The target, a DUF1659 domain-containing protein from Bacilli: MANVDFKEAVVRLTYDAGLTQDGKMIKKAKTYRNVKQTATADQLSELTGILSSFSSFPIIAAEKIETGNIQN

The starting binder, a 126-residue nanobody: QVQLVESGGGSVQAGGSLRLSCAASGNLSSALAVGWFRQAPGKEREGVAALLNLIGRAYYADSVKGRFTVSLDNAKNTVYLQMNSLKPEDTALYYCAADYSYSGGGPLSPAQYEYWGQGTQVTVSA

In silico complex, binder last:
Amino acid sequence: MANVDFKEAVVRLTYDAGLTQDGKMIKKAKTYRNVKQTATADQLSELTGILSSFSSFPIIAAEKIETGNIQN
Amino acid sequence: QVQLVESGGGSVQAGGSLRLSCAASGNLSSALAVGWFRQAPGKEREGVAALLNLIGRAYYADSVKGRFTVSLDNAKNTVYLQMNSLKPEDTALYYCAADYSYSGGGPLSPAQYEYWGQGTQVTVSA
């Protein structure tokens, strides 16, 4: 029986870093690896708050990205 | 309520090492951050080292980078501060702190932390 086993979770924050000369939004992203599998949505929301304190740019997206190993 | 108890402080000559321990009554593995702070007489409490527990990432004050290491032992529910190459300016009362909710600061900001220990004295002689 095949399984998908947890491999990794990351949090990716995307920031509004201003505008290009042409007026398009510059998006910058930071990825934080090794997020605990057991982190709840509330915990991740609180973590995002702390992590955003490192940047003067406003957050426009916060994402959890989870990968799994396909096992046979 | 989380209770934090520091230990491992003492007197040491400059260049020496100490390891501080902080045992917790509450589950540190679910904390947003655990950290070490220090306060010298007449000065404000300052952040020394912190671990963002959910991602295992450590942050250090510039004055201690390369000399101090923060770590968490989940099995013992204990956070450590390994202090190497100690200098007289490291003399202070050292506090362990833990945080479970965002309060509008960074990991080295005292205002971000909810729970505090009583402190352990570190004295570094020239």

The site centred on a helical stretch of the target from Q43 to F54, alongside Y32 on a strand and V35 and K36 in a loop. At the start, binder L32, L52 and Y102 converged on target I50, while binder Y59 and P107 covered target F54. Binder L54 and I55 lay toward the loop and strand, and the backbones of binder S29 and L54 hydrogen-bonded to target K36.

Every structure and binding outcome here was computed, and none was measured. Numbering is sequential along each chain rather than by an antibody scheme. All swaps were in the binder, and each trial was made from and compared with the incumbent, the best design up to that point.

Trial 1 was S30→Q/Y102→F. In CDR1, S30 had grazed target Q43. In CDR3, Y102 had packed on target E46, G49 and I50, hydrogen-bonding to E46 through its backbone and to the G49 backbone through its side chain. The predicted consequence was weakened binding. The variant could not be placed confidently on the target. Losing the tyrosine hydroxyl may have mattered, but the longer side chain at 30 could also have been responsible.

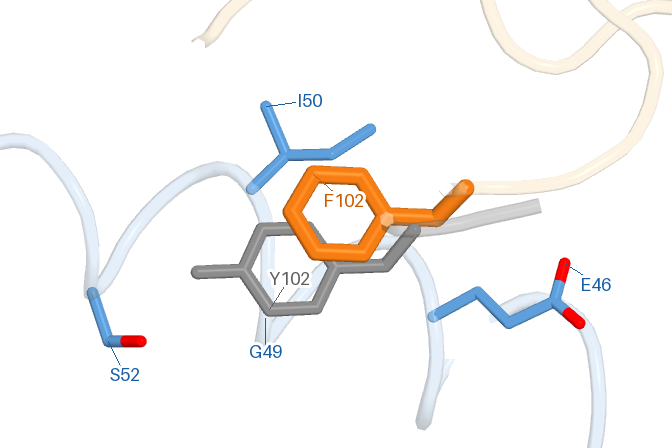
Y102→F beside target E46, G49, I50 and S52, with the old side chain in gray, the new one in orange and target residues in blue. Each close-up shows one of several predicted models, with close polar atoms joined by dashes; the text counts only contacts that most of the models share.

Trial 2 made the swap R57→K in CDR2, where arginine had lightly touched target Y32. The computed outcome against the incumbent was a loss, and no reliable pose emerged. Lysine kept the charge and the original contact was marginal, so the contacts offered little explanation.

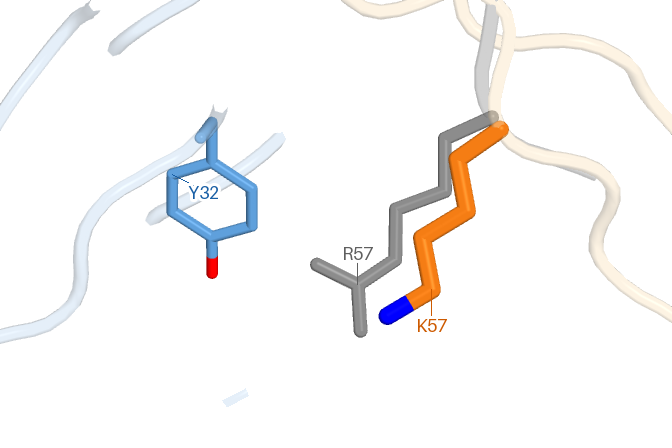
R57→K near target Y32, with the variant laid onto the earlier design's pose.

Trial 3 tested A111→R at a CDR3 position with no steady target contact. The swap kept predicted affinity about at baseline and was not adopted. Arginine found no lasting partner either, which probably explained why the added size and charge made so little difference.

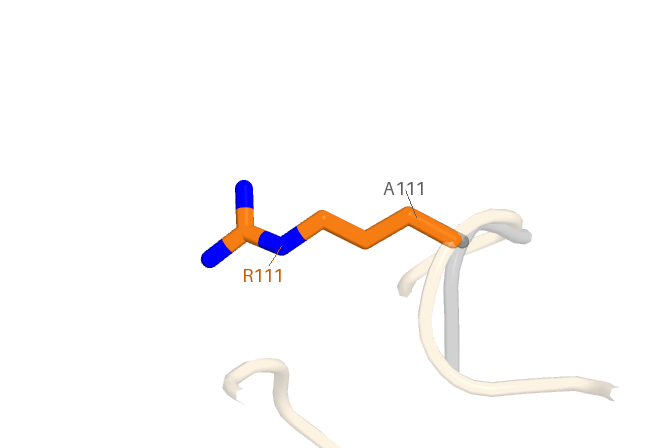
A111→R, with no target residue close enough to be drawn.

Trial 4 combined L54→V/Y59→Q in CDR2. L54 had packed on target Q43 and L47 and shared a backbone-to-backbone hydrogen bond with target K36, while Y59 had rested on target F54. The modelled interaction lost strength, and the binding geometry became uncertain. Each swap removed nonpolar surface from a contact, so either or both could have been at fault.

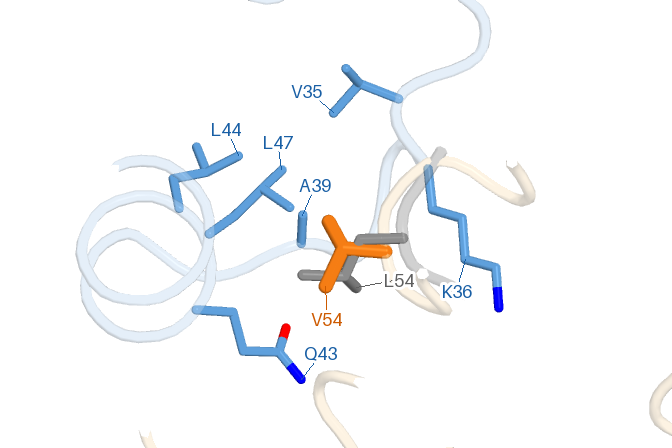
L54→V among target V35, K36, A39, Q43, L44 and L47.

Trial 5 paired N53→T/A111→R. In CDR2, N53 had just brushed target K36, while A111 had no consistent partner. Per the model, binding moved sharply upward, and this variant became the incumbent. T53 still only brushed K36 and R111 stayed clear of the target, but binder P107 gained packing on target I50. Since A111→R alone had been neutral, the gain pointed to threonine, by itself or together with the arginine. Its branched side chain may have steadied the loop between binder L52 and L54, though the contacts did not account for so large an effect.

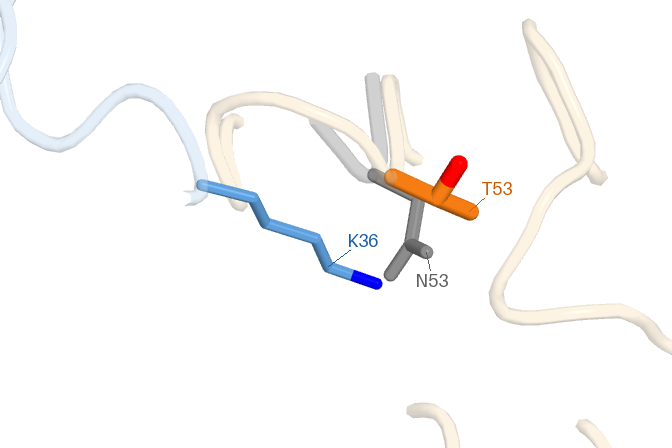
N53→T beside target K36.

Trial 6 introduced S101→R in CDR3, where serine had sat at the fringe of target E46. Predicted affinity went up, and the swap was carried forward. R101 also touched E46 only lightly. General attraction between the new positive charge and the glutamate was a plausible reason, although no steady salt bridge appeared.

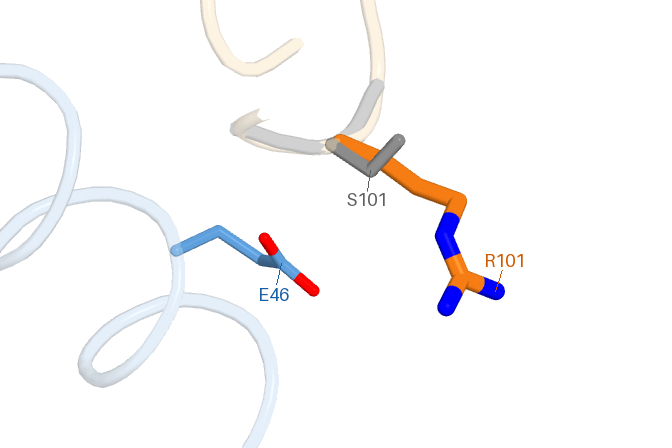
S101→R beside target E46.

Trial 7 was D99→S/G106→R, both in CDR3. D99 had made no steady target contact, and G106 had skimmed target I50 and S53. The predicted consequence was strengthened binding, and both swaps entered the incumbent. S99 remained out of contact, whereas R106 packed on target S53 and F54 and hydrogen-bonded to the S53 backbone. Binder L52 also gained packing on target L51, as did binder Y102 on target S53. Arginine's long stem and hydrogen-bonding tip seemed suited to this end of the helix, but removing the negative charge at 99 may have contributed too.

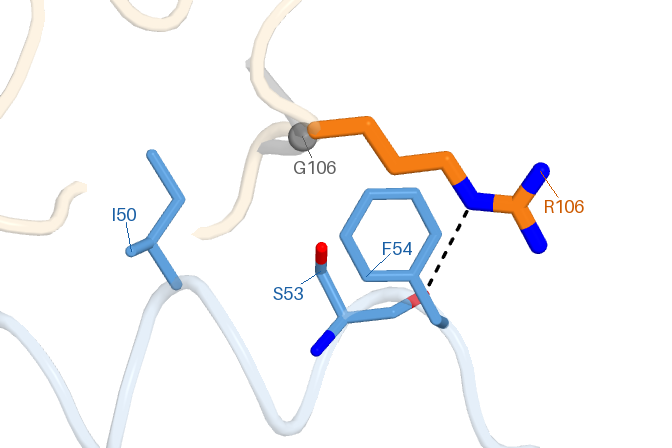
G106→R with target I50, S53 and F54.

Trial 8 tried L52→N in CDR2, where leucine had packed on target I50 and L51. The computed outcome was a heavy loss, with no dependable pose. Asparagine is close to leucine in size, so the likely cost was putting a polar amide against hydrophobic side chains that could not satisfy its hydrogen bonds.

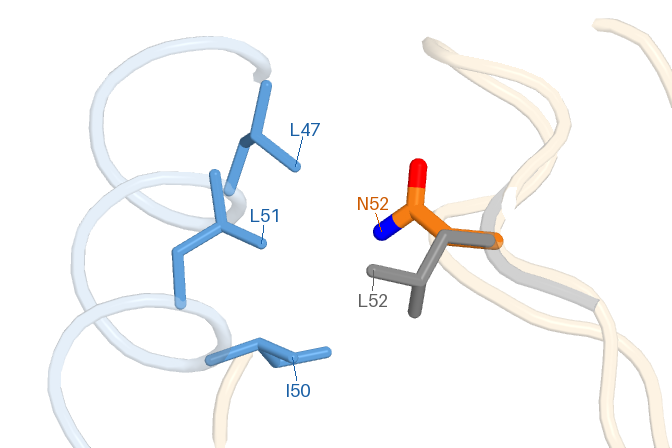
L52→N facing target L47, I50 and L51.

Trial 9 made the swap A33→Y in CDR1, where alanine had barely reached target I50. This greatly lowered predicted affinity, and the model could not settle on a complex. Several binder side chains already surrounded I50, so there was probably no room for an aromatic ring.

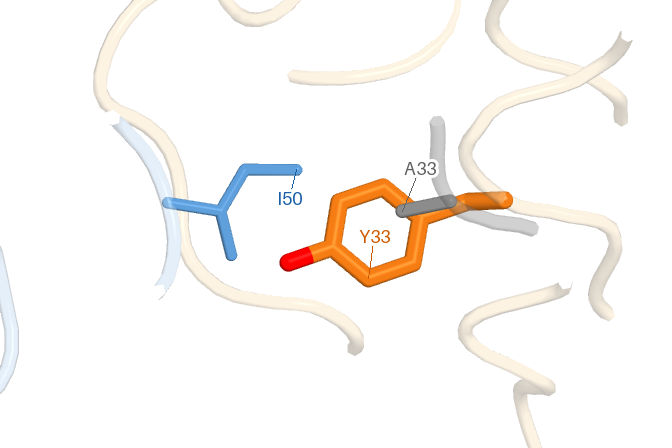
A33→Y next to target I50.

Trial 10 tested R57→I. In the incumbent, R57 had by then come to pack on target Y32. The modelled interaction kept about the same strength, and arginine stayed. I57 made only glancing contact with Y32, suggesting that neither the charge nor the closer packing was essential. That left the lysine result in trial 2, obtained on an earlier design, unexplained.

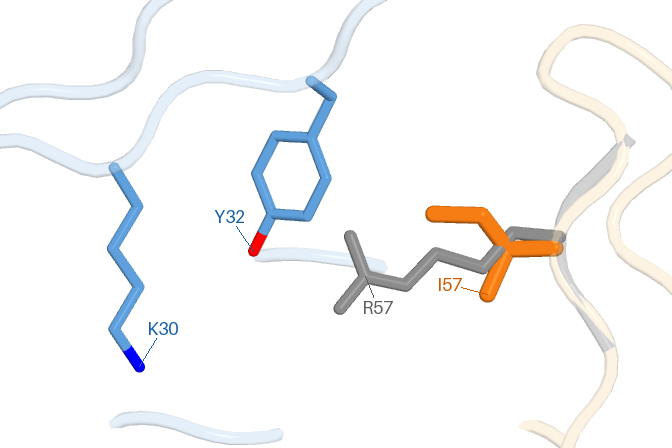
R57→I near target K30 and Y32.

Trial 11 was Y59→K, replacing the ring that had lain against target F54. Per the model, binding moved downward. K59 still packed on F54, but binder R106 lost its packing on target S53 and F54, and binder L52 shifted from target L51 to F54. A flexible, charged chain probably supported this cluster less well than a flat ring, a reading also compatible with the glutamine in trial 4.

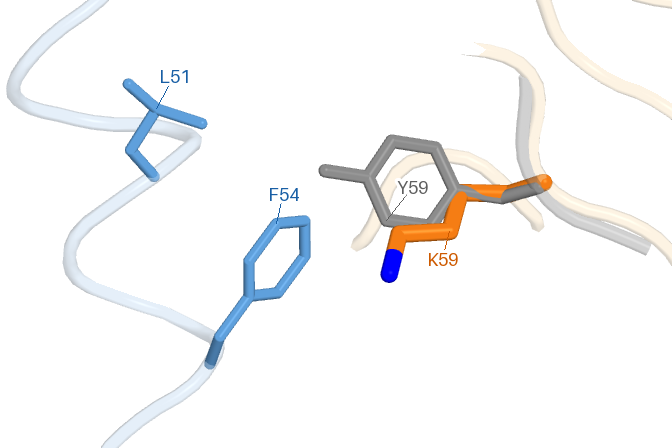
Y59→K with target L51 and F54.

Trial 12 tried Y102→T. In the incumbent, tyrosine had packed across target E46, G49, I50 and S53, with its backbone hydrogen-bonded to E46. Predicted affinity went down. T102 kept that bond and the packing on E46 and G49, and added a hydrogen bond to the I50 backbone, but no longer packed on I50 or S53. The new polar contact apparently did not make up for the lost coverage.

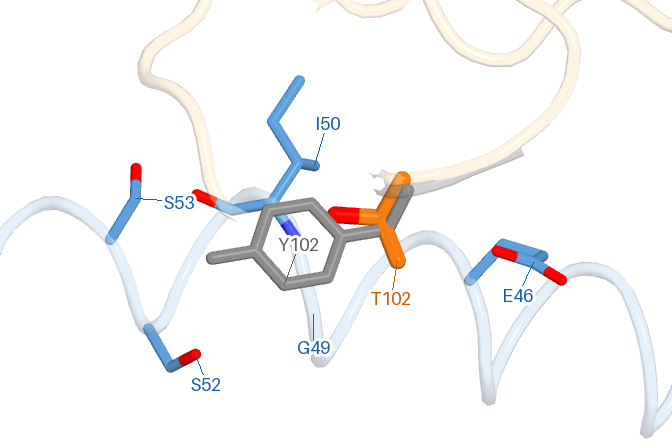
Y102→T against target E46, G49, I50, S52 and S53.

Trial 13 put Y102→I at the same position, where the ring had spanned the target helix from E46 to S53. The predicted consequence was much weaker binding, and no trustworthy pose was found. Isoleucine branches like threonine but cannot hydrogen-bond through its side chain, which may explain why it fared worse. Hydrophobicity alone did not seem to suffice.

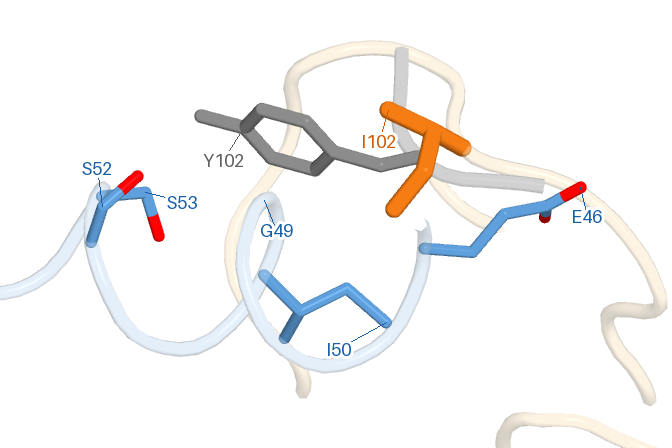
Y102→I against target E46, G49, I50, S52 and S53.

Trial 14 restored the starting residues with R101→S/R106→G. R101 had grazed target E46, and R106 had packed on target S53 and F54 and bonded to the S53 backbone. The computed outcome was a large loss. S101 still grazed E46, but G106 only skimmed S53. Packing also disappeared between binder L52 and target L51, and between binder Y102 and target S53. Because S99 remained, it evidently could not sustain the earlier gains alone. The arginines mattered as a pair, though their shares were not separated.

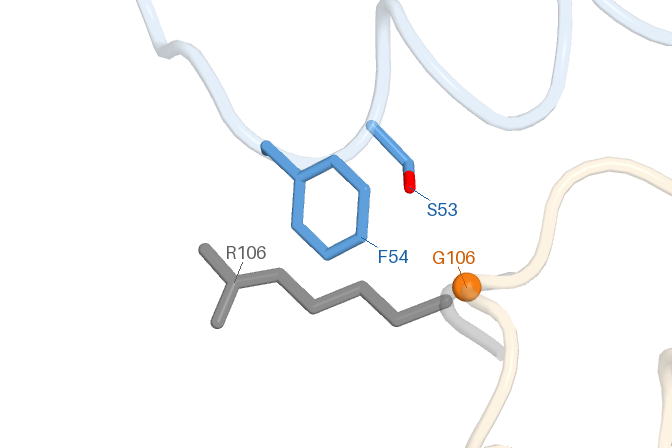
R106→G with target S53 and F54.

Trial 15 tested Y102→L, again replacing the ring that had covered target E46, G49, I50 and S53. The swap lowered predicted affinity steeply. L102 kept the backbone bond to E46 and packed on G49 and I50, but lost packing on E46 and S53, while binder L32 came away from target L47. Like isoleucine, leucine offered neither tyrosine's reach nor a hydroxyl, and both probably counted on this partly polar surface.

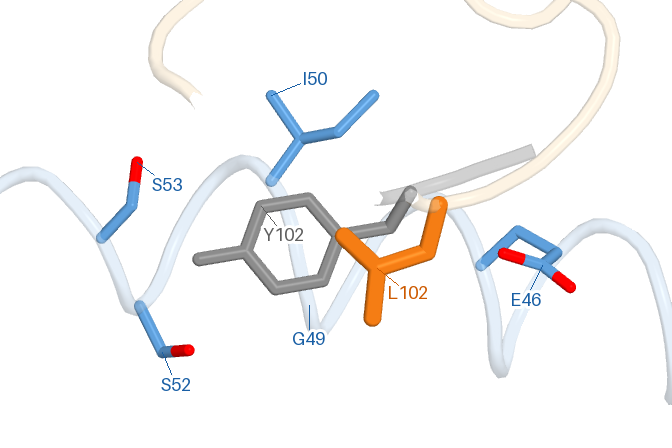
Y102→L against target E46, G49, I50, S52 and S53.

Trial 16 combined L32→W/L52→Y. In CDR1, L32 had packed on target E46, L47 and I50, while L52 had lain on target I50 and L51. The modelled interaction lost a great deal of strength, and the pose could not be determined with confidence. Two large rings probably overcrowded the middle of the interface, although neither was tested alone.

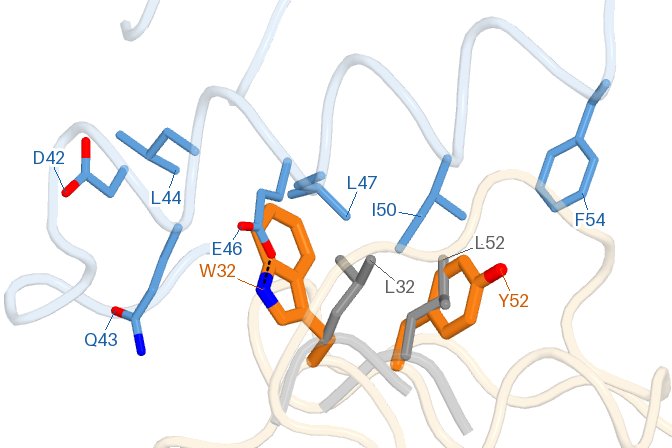
L32→W/L52→Y with target Q43, E46, L47, I50 and F54 among the residues drawn.

Trial 17 was L32→E/R101→K. L32 had nestled against target E46, L47 and I50, and R101 had lightly touched that same E46. Per the model, binding moved far downward, leaving no convincing pose. Glutamate at 32 was the likelier cause, since it put a negative charge beside both an acidic residue and a hydrophobic patch. An effect of the lysine could not be excluded.

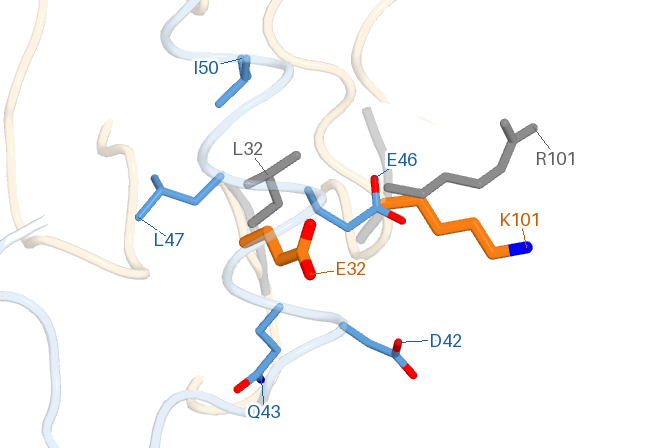
L32→E/R101→K near target D42, Q43, E46, L47 and I50, with the variant laid onto the earlier design's pose.

Trial 18 paired L52→F/R106→Y. L52 had packed on target I50 and L51, while R106 had covered target S53 and F54 and bonded to the S53 backbone. Predicted affinity went down markedly. F52 packed on L51 and F54 but left I50, and Y106 kept only the packing on S53. Binder I55 also lost packing on target L47, as did binder Y102 on target S53. The rings appeared to disturb the fit along the helix, but the blame could not be divided between them.

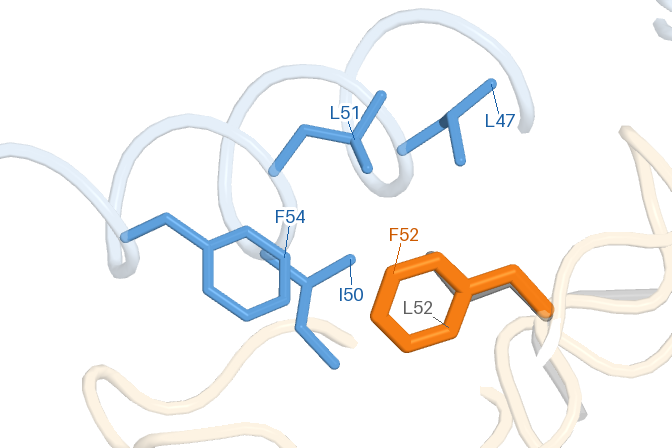
L52→F among target L47, I50, L51 and F54.

Trial 19 made the swaps L52→I/R57→W, where leucine had contacted target I50 and L51 and arginine had rested on target Y32. The predicted consequence was severely weakened binding. W57 still packed on Y32, but I52 held only I50, and binder R106 lost its packing on target S53. Isoleucine's earlier branch point may have left it short of L51, though tryptophan's bulk could also have contributed.

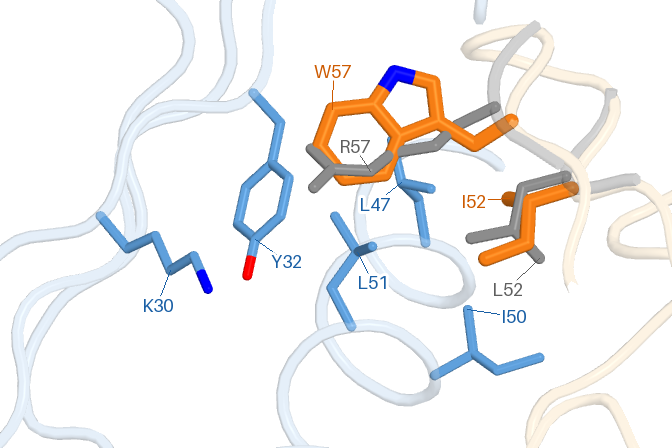
L52→I/R57→W with target K30, Y32, L47, I50 and L51.

The best design overall came from trial 7 and carried N53→T/D99→S/S101→R/G106→R/A111→R. It had a confidently modelled interface and was predicted to bind far better than the starting nanobody.

Its sequence: QVQLVESGGGSVQAGGSLRLSCAASGNLSSALAVGWFRQAPGKEREGVAALLTLIGRAYYADSVKGRFTVSLDNAKNTVYLQMNSLKPEDTALYYCAASYRYSGGRPLSPRQYEYWGQGTQVTVSA

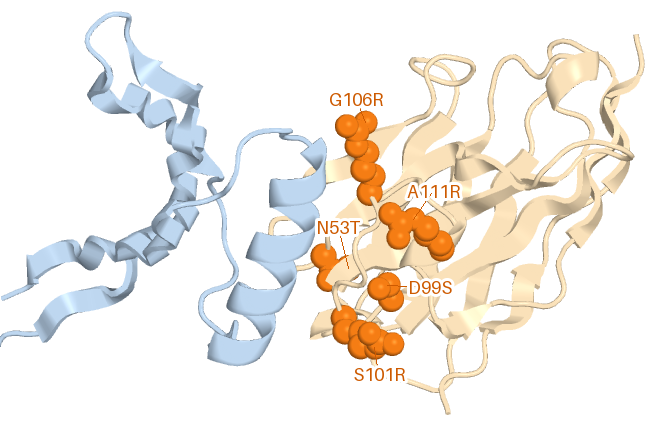
The whole final complex, with the target in pale blue, the binder in pale orange and the side chains that differ from the start as orange spheres.

The predictions favored a close hydrophobic fit around target L47, I50 and L51, provided by binder L32, L52, L54 and I55. Leucine at 52 had the most direct support, and every variant that replaced it fell far behind. Backbone hydrogen bonds from binder S29 and L54 to target K36, and from binder S30 to target Q43, secured one side of the site. Threonine was preferred to asparagine at binder position 53 despite having little contact of its own.

Along the helix, the predictions favored tyrosine at binder position 102 to span target E46 to S53, and a positive charge at 101 near E46. Around target F54 they favored a ring at binder position 59, with P107 alongside and an arginine at 106 able to bond to the target S53 backbone. Binder position 111 appeared permissive, position 57 was tolerant but erratic, and the value of serine at 99 remained unresolved.

The changes to avoid, on these predictions, were a polar residue at binder position 52, bulk at 33, lysine at 59 and smaller nonaromatic side chains at 102. Large rings at 32 or 52 and an acid at 32 also looked unfavorable, although that evidence came only from paired swaps.